User: The target is the DUF982 domain-containing protein from Phyllobacteriaceae. Its sequence is: MPLKPRQPATAPERIVAVAVRFKGLTVTLPAPARHGDVLHPLHDFTGCVLGGEDQGFLTSTGRFVDRKHAVDIARAAGQIETPRWPPDLYSEDLW
The binder is a nanobody, numbered like the target by simple position along its chain, and it starts as: EVQLVESGGGVVQPGGSLRLSCVASRIPFPLYLMAWYRQTPGNQRDWLATINSRGNTYYADSVKGRFTVSRDNAKNTVYLQMNSLRPEDTALYYCRDIPYDYWGQGTLVTVSS

Folding the sequences together gives this model.
């Protein structure tokens, strides 16, 4: 008789990469990349300048979050206690 | 192209003061979060002070009370006022735009008798 499978514990959402939002796309690079590594070539190629609301992070569930909301996610996941430059998260807090 | 240019470095005696300037040119965006770092040979750049677009400031413990970061948005300039300088403050001082990760070329501060 088959045993009832154990339901997996839900892993908490966590911050996994820097990301920016560009024309409906999430553009991301893996750690240890920083936002400049995405922003510089994006500006060079397109001329676009992204404001703070379009700068953020990719989470483990595949969503984009801005720097302010990323603080809550990173804290809840145990990745940080306090961001070094409140109220926003920077890659320097993580790697 | 975007440029950050530091100036105001020089030689000063212990206990002295210097004011560093960082002028940003050809920046296509407002200066959101600007910082000062310093570096001695063979070491990583050390963060010293940060100022955001609203004027909130943050300091490393090693310089708190002695260094003051400020900004003049009309001039696209960030300043570092350094007081009570010590020989261990001798370093190359850099300005950085944190979100875009632009760095200046640095200005040398030497604190010696």
């Amino acid at each position: 008789m088959p045993l009832k499978p154990r339901q997996p514990a839900t892993a908490p959402e966590r911050i996994v990469a820097v990301a920016v939002r560009f024309k409906g796309l999430t553009v991301t690079l893996p750690a240890p990349a920083r936002h400049g590594d995405v922003l510089h070539p994006l500006h060079d190629f397109t001329g676009c300048v992204l404001g703070g609301e379009d700068q953020g992070f990719l989470t483990s569930t595949g969503r984009f979050v801005d720097r302010k909301h990323a603080v809550d996610i990173a804290r809840a996941a145990g990745q940080i206690e306090t961001p070094r430059w409140p109220p926003d998260l920077y890659s320097e807090d993580l790697w | 192209e975007v440029q950050l240019v530091e100036s105001g470095g020089g030689v000063v005696q212990p206990g002295g003061s210097l004011r560093l300037s960082c002028v940003a040119s050809r920046i296509p965006f407002p200066l959101y979060l600007m910082a000062w770092y310093r570096q001695t040979p063979g070491n990583q750049r050390d963060w010293l002070a940060t100022i955001n677009s609203r004027g909130n400031t943050y300091y490393a413990d090693s310089v708190k009370g002695r260094f003051t970061v400020s900004r003049d948005n009309a001039k696209n300039t960030v300043y570092l006022q350094m007081n009570s300088l010590r020989p261990e403050d001798t370093a190359l001082y850099y300005c950085r735009d944190i979100p875009y990760d632009y760095w200046g070329q640095g200005t040398l501060v030497t604190v010696s008798s």
Every structure and outcome discussed here is computed, each effect coming from a comparison of how well a structure prediction model rates the interfaces; nothing is measured.
The starting design is the current lead. Take F29A, in CDR1. Is this mutant predicted to be a poorer binder of the target than the current lead?

Advisor: No, it is predicted to be about equivalent, so the lead stays as it is. F29 rests against the target's V49, and A29 has no steady contact. Meanwhile the binder's Y32 moves in on the target's G52 and Y90 and hydrogen-bonds to D88. Those gains may offset the lost phenylalanine contact.

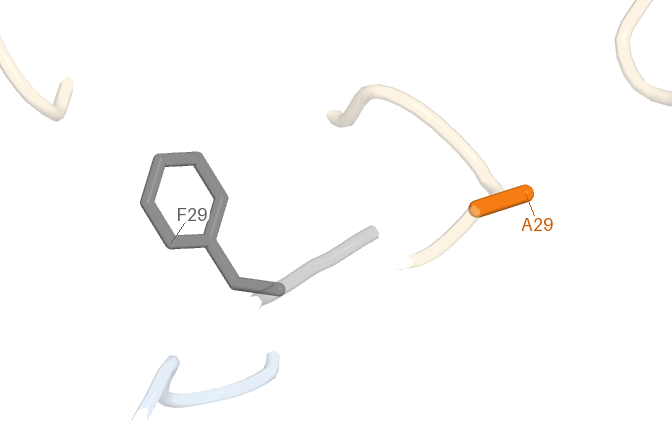
Close-up of F29A, with the old side chain gray and the new one orange, the old binder laid onto the new pose; no target residue is close enough to be drawn. Each close-up shows one of several predicted models, with close polar atoms joined by dashes; only those that persist from model to model count as bonds in the text.

User: Next, three replacements together: T50M in CDR2, with Y100F and D101L in CDR3. Does this mutant weaken or strengthen the predicted grip on the target?

Advisor: It weakens it greatly, by prediction, and the lead is kept. In the lead, T50 touches the target's W85 and hydrogen-bonds to it. Y100 sits against L39, its backbone bonds to H40, and its side chain bonds to the backbone of L50. D101 only grazes G36 and H40. The model cannot place the mutant reliably, so its new contacts can't be read. Phenylalanine has no hydroxyl to replace the bond to L50, which may contribute, but the three replacements can't be separated.

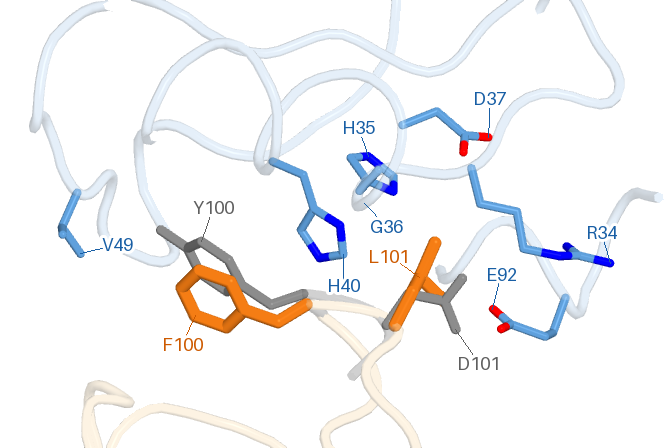
Close-up of Y100F and D101L, laid onto the earlier design's pose, with target residues R34, G36, H40, V49 and E92 among those drawn.

User: For predicted binding, is the mutant with F29Y, T50R and Y102H an upgrade or a downgrade? That is one replacement in each CDR.

Advisor: A large downgrade, as modelled; the lead is unchanged. F29 touches the target's V49, T50 meets W85, and Y102 lies against H40. Again no trustworthy placement emerges, so none of the three can be singled out. One plausible problem is arginine at 50, which is long and charged where a small threonine meets W85.

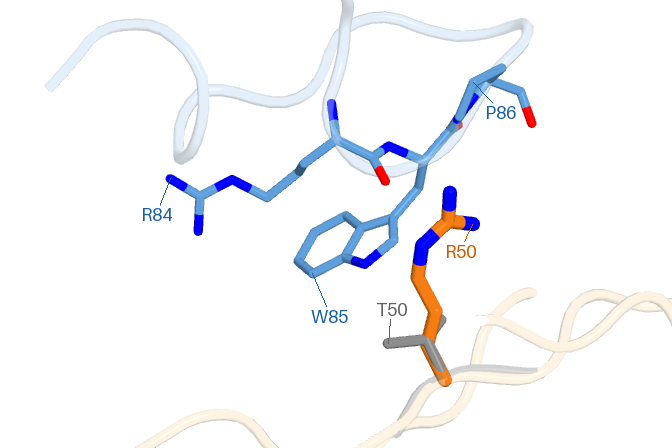
Close-up of T50R, laid onto the earlier design's pose, with target residues R84, W85 and P86.

User: Weaker or stronger, by prediction: the binder with Y58F in CDR2?

Advisor: Stronger, and Y58F is carried forward into a new current lead. Y58 contacts the target's W85 and P86, and its side chain hydrogen-bonds to the backbone of P86. F58 gives up that bond but keeps both contacts, while the binder's P99 now reaches Y90. The likely reason is that this greasy, aromatic spot suits a ring without a polar hydroxyl.

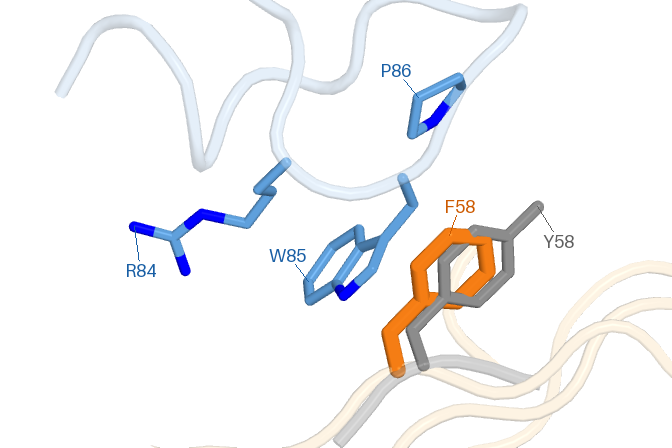
Close-up of Y58F, with target residues R84, W85 and P86.

User: Now Y100G, in CDR3, on that lead. Is this mutant predicted to be a poorer binder than the current lead?

Advisor: Yes, a poorer one, so Y100 stays. Y100 sits against the target's V49, its backbone bonds to H40 and its side chain bonds to the backbone of L50. G100 merely brushes G36 and H40. The nanobody also shifts: F29 leaves V49, W47 leaves W85 and I98 leaves Y90, while V2 gains H40, L31 gains G51, and P99 bonds backbone to backbone with G36. Glycine has no side chain to replace what tyrosine supplied, which probably costs the interface here.

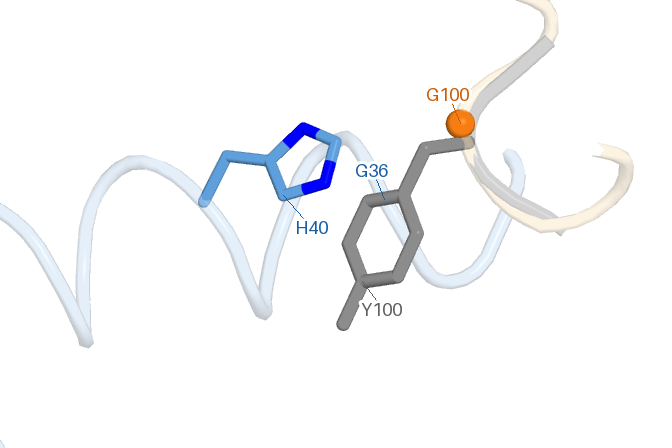
Close-up of Y100G, with the old binder laid onto the new pose and target residues G36 and H40.

User: Does pairing D101S with Y102H, both in CDR3, weaken or strengthen the predicted grip?

Advisor: It weakens it greatly, and neither replacement is kept. D101 touches the target's G36 and bonds to H40 through its backbone; S101 only skims R34 and E92. Y102 lies against H40, but H102 finds no steady partner. Nearby, P99 swaps Y90 for a backbone bond to G36, and Y100 now rests on H40 but loses its backbone bond there and its contact with V49. Histidine's smaller, more polar ring may be a poor substitute for tyrosine, though the pair can't be untangled.

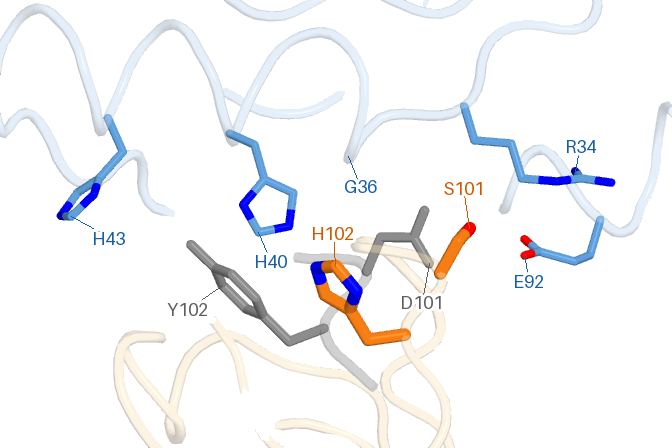
Close-up of D101S and Y102H, with target residues R34, G36, H40, H43 and E92.

User: T50M in CDR2 with R96H in CDR3: a predicted upgrade or a downgrade?

Advisor: A large downgrade; the lead stands. T50 touches and hydrogen-bonds to the target's W85. R96 forms a salt bridge with E92, despite lying near the like-charged R34. The mutant's pose is too uncertain to show what replaces these contacts. Histidine carries positive charge less dependably than arginine, so a weaker pairing with E92 is one possible cause, but T50M may matter as much.

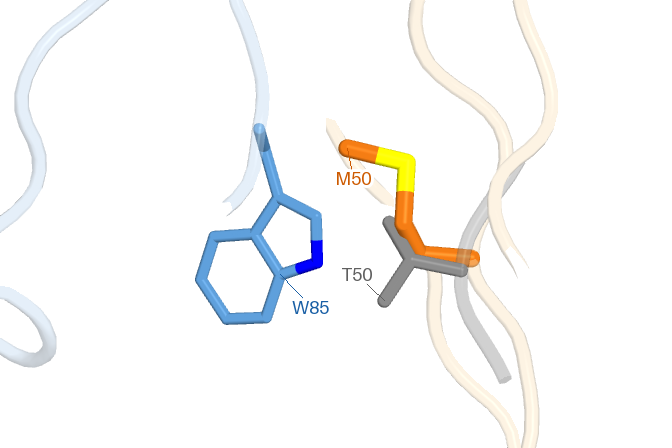
Close-up of T50M, with target residue W85.

User: Weaker or stronger, as predicted: the binder with L33M in CDR1 and I98E and Y102T in CDR3?

Advisor: Much weaker, and the lead is retained. L33 and I98 both sit against the target's W85 and Y90, and Y102 against H40. The model gives no dependable arrangement for the mutant. Glutamate at 98 would put a negative charge among aromatic rings, a likely handicap, though the three replacements arrive together.

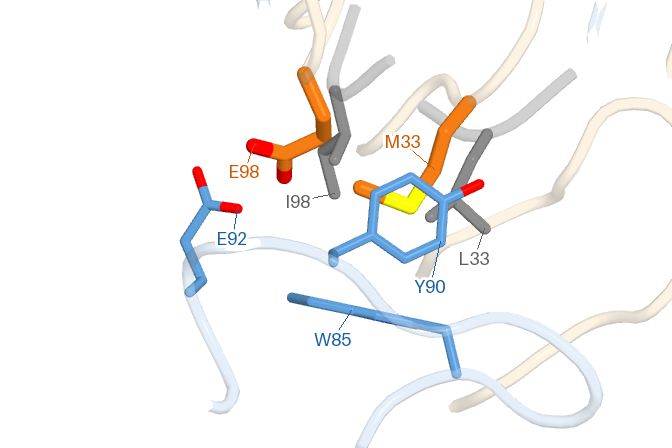
Close-up of L33M and I98E, with target residues W85, Y90 and E92.

User: D101A alone, in CDR3: is this mutant predicted to bind more poorly than the current lead?

Advisor: No, it comes out about equivalent, and the lead keeps D101. The aspartate's contact with the target's G36 and its backbone bond to H40 shrink to a light touch on G36. F29 also loses V49, R96 its salt bridge with E92, and I98 its contact with Y90, against one gain, a backbone bond between P99 and G36. The contacts alone would suggest a loss, so they don't explain the tie.

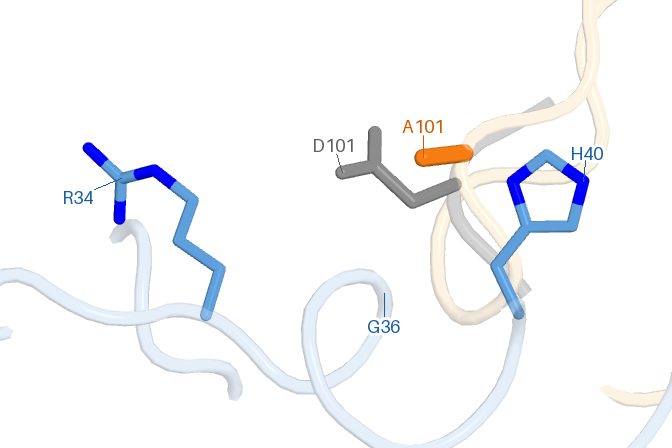
Close-up of D101A, with target residues R34, G36 and H40.

User: Next, Y32E in CDR1 with P99G and D101G in CDR3. Does this mutant weaken or strengthen the predicted grip?

Advisor: It strengthens it, and all three replacements enter the new current lead. Y32 only grazes the target's G52, and E32 has no steady contact, so little changes there. P99 touches Y90, whereas G99 hydrogen-bonds to R67 through its backbone. D101's links to G36 and H40 fade to a faint touch on H40. Glycine's flexibility may help the loop's backbone reach R67, but no single replacement can claim the gain.

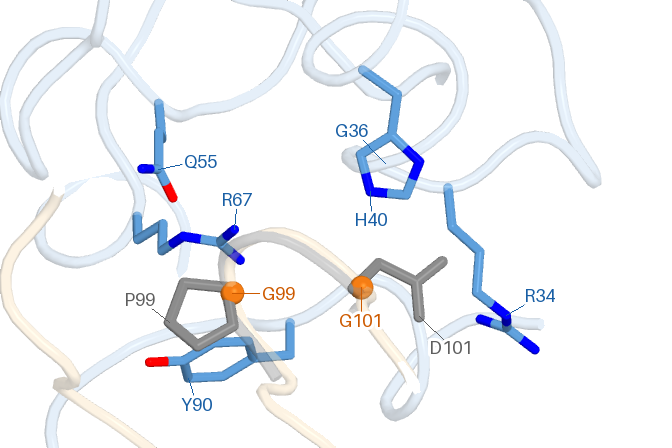
Close-up of P99G and D101G, with target residues R34, G36, H40, Q55, R67 and Y90.

User: On that lead, is L33A in CDR1 a predicted upgrade or a downgrade?

Advisor: Neither; it is a sideways move, and L33 remains. Leucine sits against the target's W85 and Y90, while A33 only skims Y90. In exchange, the side chain of the binder's N52 hydrogen-bonds to the backbone of P86, which may make up for the lost bulk.

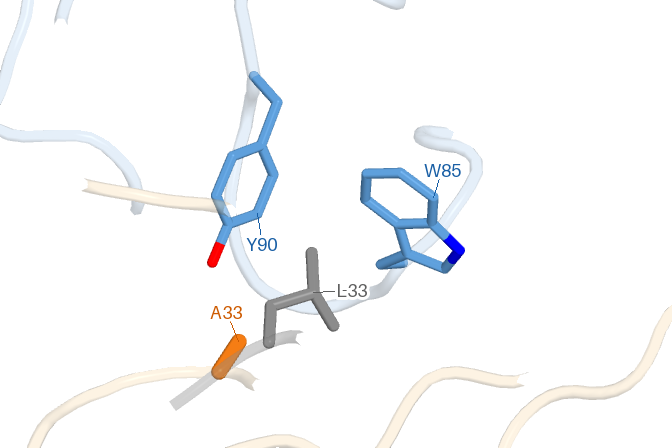
Close-up of L33A, with target residues W85 and Y90.

User: Weaker or stronger, by prediction: the binder with Y102N in CDR3?

Advisor: Weaker, so Y102 stays. Tyrosine rests against the target's H40; asparagine hydrogen-bonds to H40 instead. The binder's E1 also comes near D44, another negative charge. The new bond apparently doesn't repay the loss of a large aromatic side chain.

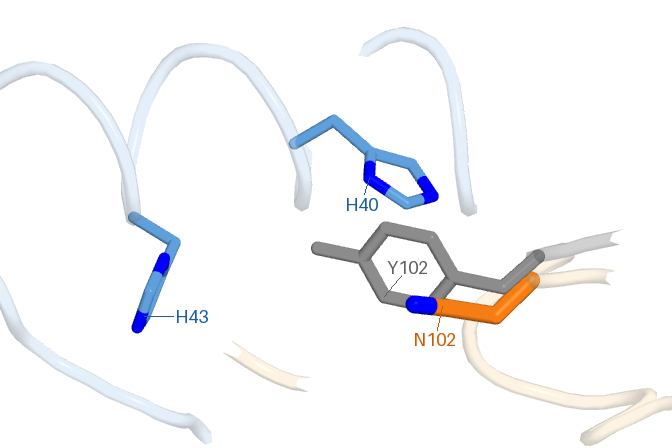
Close-up of Y102N, with target residues H40 and H43.

User: Consider L33I in CDR1, T50S in CDR2 and G99Y in CDR3 together. Is this mutant predicted to be poorer than the current lead?

Advisor: Yes, poorer, and none of the three is adopted. The nanobody docks differently. L33 and T50 both meet the target's W85 in the lead, but I33 now touches L39 and H43, and S50 touches and hydrogen-bonds to H43. Y99 contacts H35 and Y90, replacing G99's backbone bond to R67. Tyrosine's bulk in place of glycine may disfavor the original docking, though the other two replacements could also contribute.

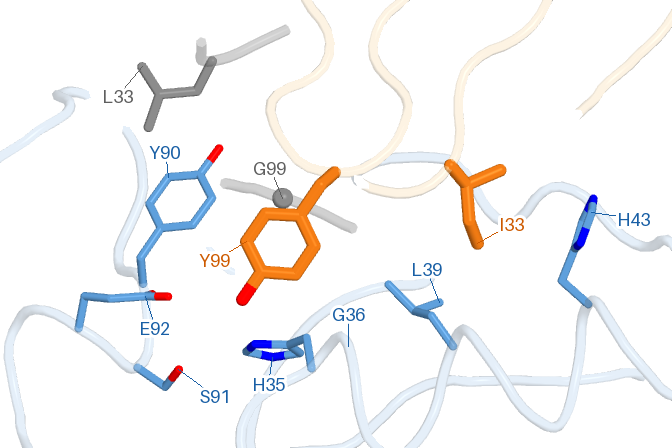
Close-up of G99Y and L33I, with target residues H35, G36, L39, H43 and Y90 among those drawn.

User: Do L33F in CDR1, F58E in CDR2 and Y100F in CDR3 together weaken or strengthen the predicted grip?

Advisor: They weaken it greatly, and the lead is untouched. L33 sits against the target's W85 and Y90, F58 against W85 and P86. Y100 touches L39, with its backbone bonded to H40 and its side chain to the backbone of L50. The mutant's placement is too unsure to interpret. Glutamate at 58 brings charge to a greasy, aromatic patch, a probable but unisolated cause.

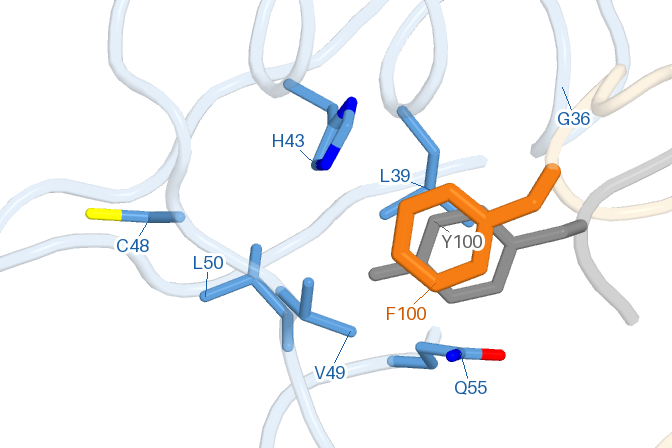
Close-up of Y100F, with target residues L39, H43, V49 and L50 among those drawn.

User: F58Y in CDR2 with G99D in CDR3: a predicted upgrade or a downgrade?

Advisor: A large downgrade, so F58 and G99 stay. Y58 keeps the contacts with the target's W85 and P86 and regains the side-chain bond to P86's backbone. D99 hydrogen-bonds to Y90 but loses the backbone bond to R67. Aspartate is bulkier and less flexible than glycine, which may hurt, but these contacts don't account for so large a drop.

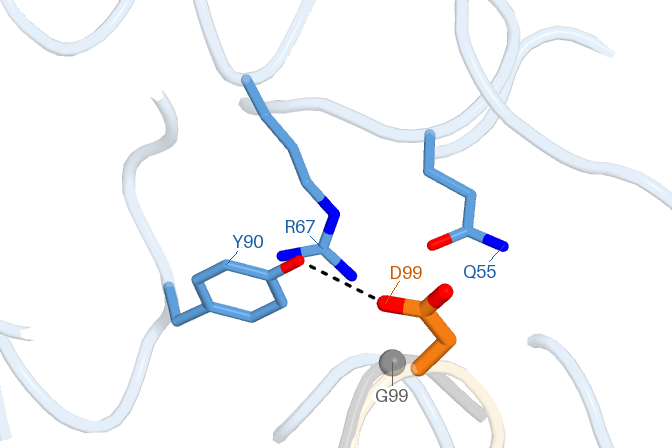
Close-up of G99D, with target residues Q55, R67 and Y90.

User: Weaker or stronger, as predicted: the binder with Y100G and Y102W, both in CDR3?

Advisor: Stronger, and both replacements join the new current lead. G100 keeps the backbone bond to the target's H40 but loses Y100's contact with L39 and side-chain bond to L50's backbone. W102 touches H43 as well as H40, where Y102 met only H40. P28 drops its contact with V49. Tryptophan's larger aromatic surface plausibly pays for these losses. Y100G alone looked worse on an earlier lead, so its value may depend on its surroundings.

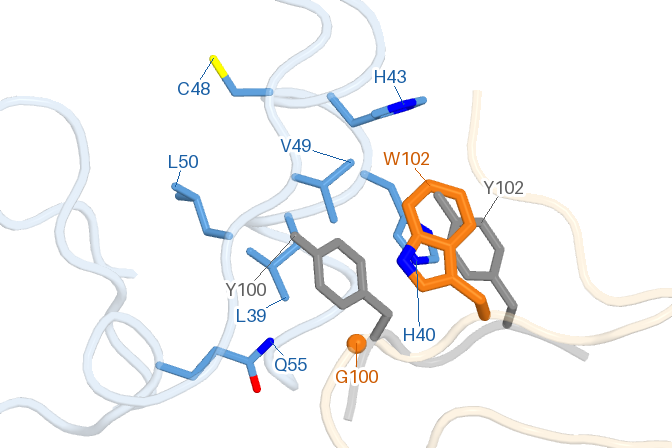
Close-up of Y100G and Y102W, with target residues L39, H40, H43, V49 and L50 among those drawn.

User: On this lead, is the mutant with T50V in CDR2 and I98L in CDR3 predicted to be a poorer binder?

Advisor: Yes, poorer, and the lead holds. V50 still meets the target's W85, as T50 does. L98 keeps W85 but loses Y90, which I98 also touches. Leucine matches isoleucine in size but branches differently, so it may fit less well; T50V's share is unknown.

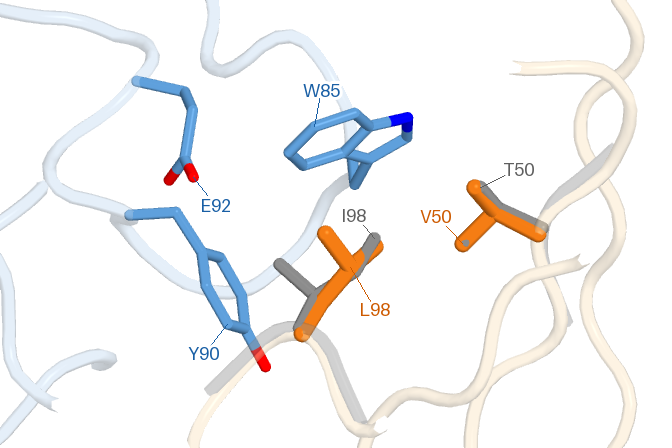
Close-up of I98L and T50V, with target residues W85, Y90 and E92.

User: With E32D in CDR1 added to T50V and I98L, is the predicted grip weaker or stronger than the current lead's?

Advisor: Weaker, so nothing is carried forward. D32 just grazes the target's G52, where E32 has no steady contact. V50 still meets W85, and this time L98 touches both W85 and Y90. With the listed contacts essentially intact, they don't explain the loss; a subtler misfit is possible.

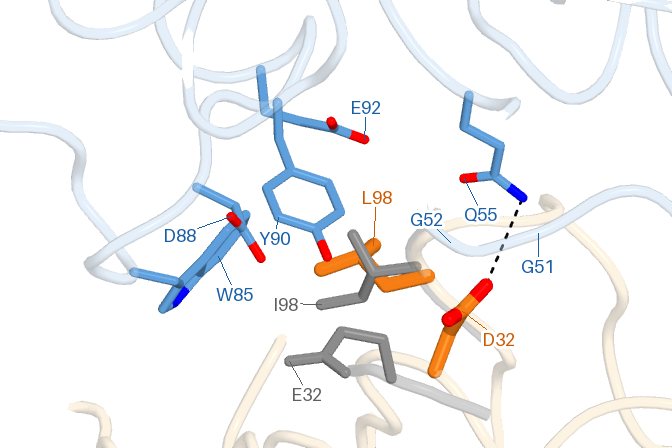
Close-up of I98L and E32D, with target residues G52, W85, D88, Y90 and E92 among those drawn.

User: And I98L by itself: a predicted upgrade or a downgrade?

Advisor: A downgrade, and I98 stays. L98 keeps the target's W85 but not Y90, while P28 regains V49. With nothing else replaced, the loss belongs to this position, where the shape of isoleucine seems to suit the site better.

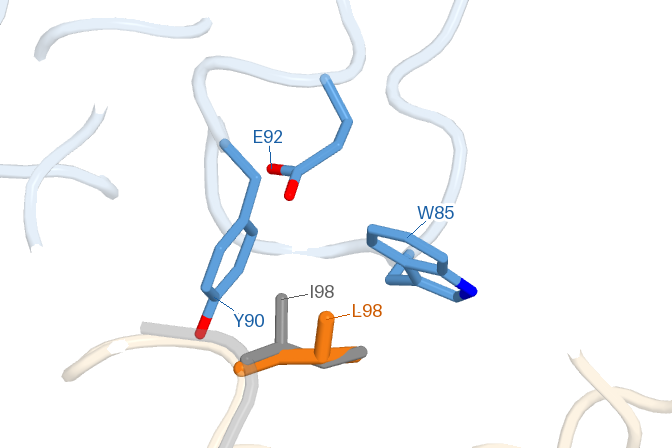
Close-up of I98L, with target residues W85, Y90 and E92.

User: Which design finishes as the overall best, and what does this target want from a binder?

Advisor: The best is the lead carrying Y32E, Y58F, P99G, Y100G, D101G and Y102W, predicted to be far better than the starting design. Its sequence is: EVQLVESGGGVVQPGGSLRLSCVASRIPFPLELMAWYRQTPGNQRDWLATINSRGNTFYADSVKGRFTVSRDNAKNTVYLQMNSLRPEDTALYYCRDIGGGWWGQGTLVTVSS

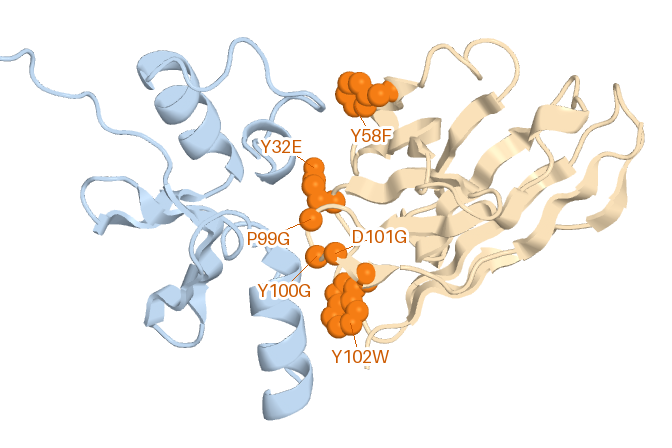
The whole final complex, with the target pale blue, the binder pale orange and the side chains that differ from the start shown as orange spheres.

The predictions favor a greasy, aromatic surface against the target's W85, P86 and Y90. At 58, phenylalanine beats tyrosine in a direct comparison. At 98, isoleucine beats leucine, also directly; glutamate appears only in a mutant that fares far worse. L33 helps line this patch, yet alanine there costs little.

Against the helix residues H40 and H43, position 102 favors a large aromatic. Asparagine alone is worse than tyrosine, and tryptophan arrives with a gain shared with Y100G. Glycine at 99 and 100 lets the backbone bond to R67 and H40. Tyrosine and aspartate at 99 appear only in losing combinations, while glycine at 100 is favored only alongside W102.

T50 is best left small: methionine and arginine feature in large losses, though never alone. R96 is worth keeping for its salt bridge with E92, on thinner evidence. Positions 29 and 101 tolerate alanine. Above all, the predictions advise against placing charge in the W85 patch, or trading a broad aromatic contact at 102 for a single hydrogen bond.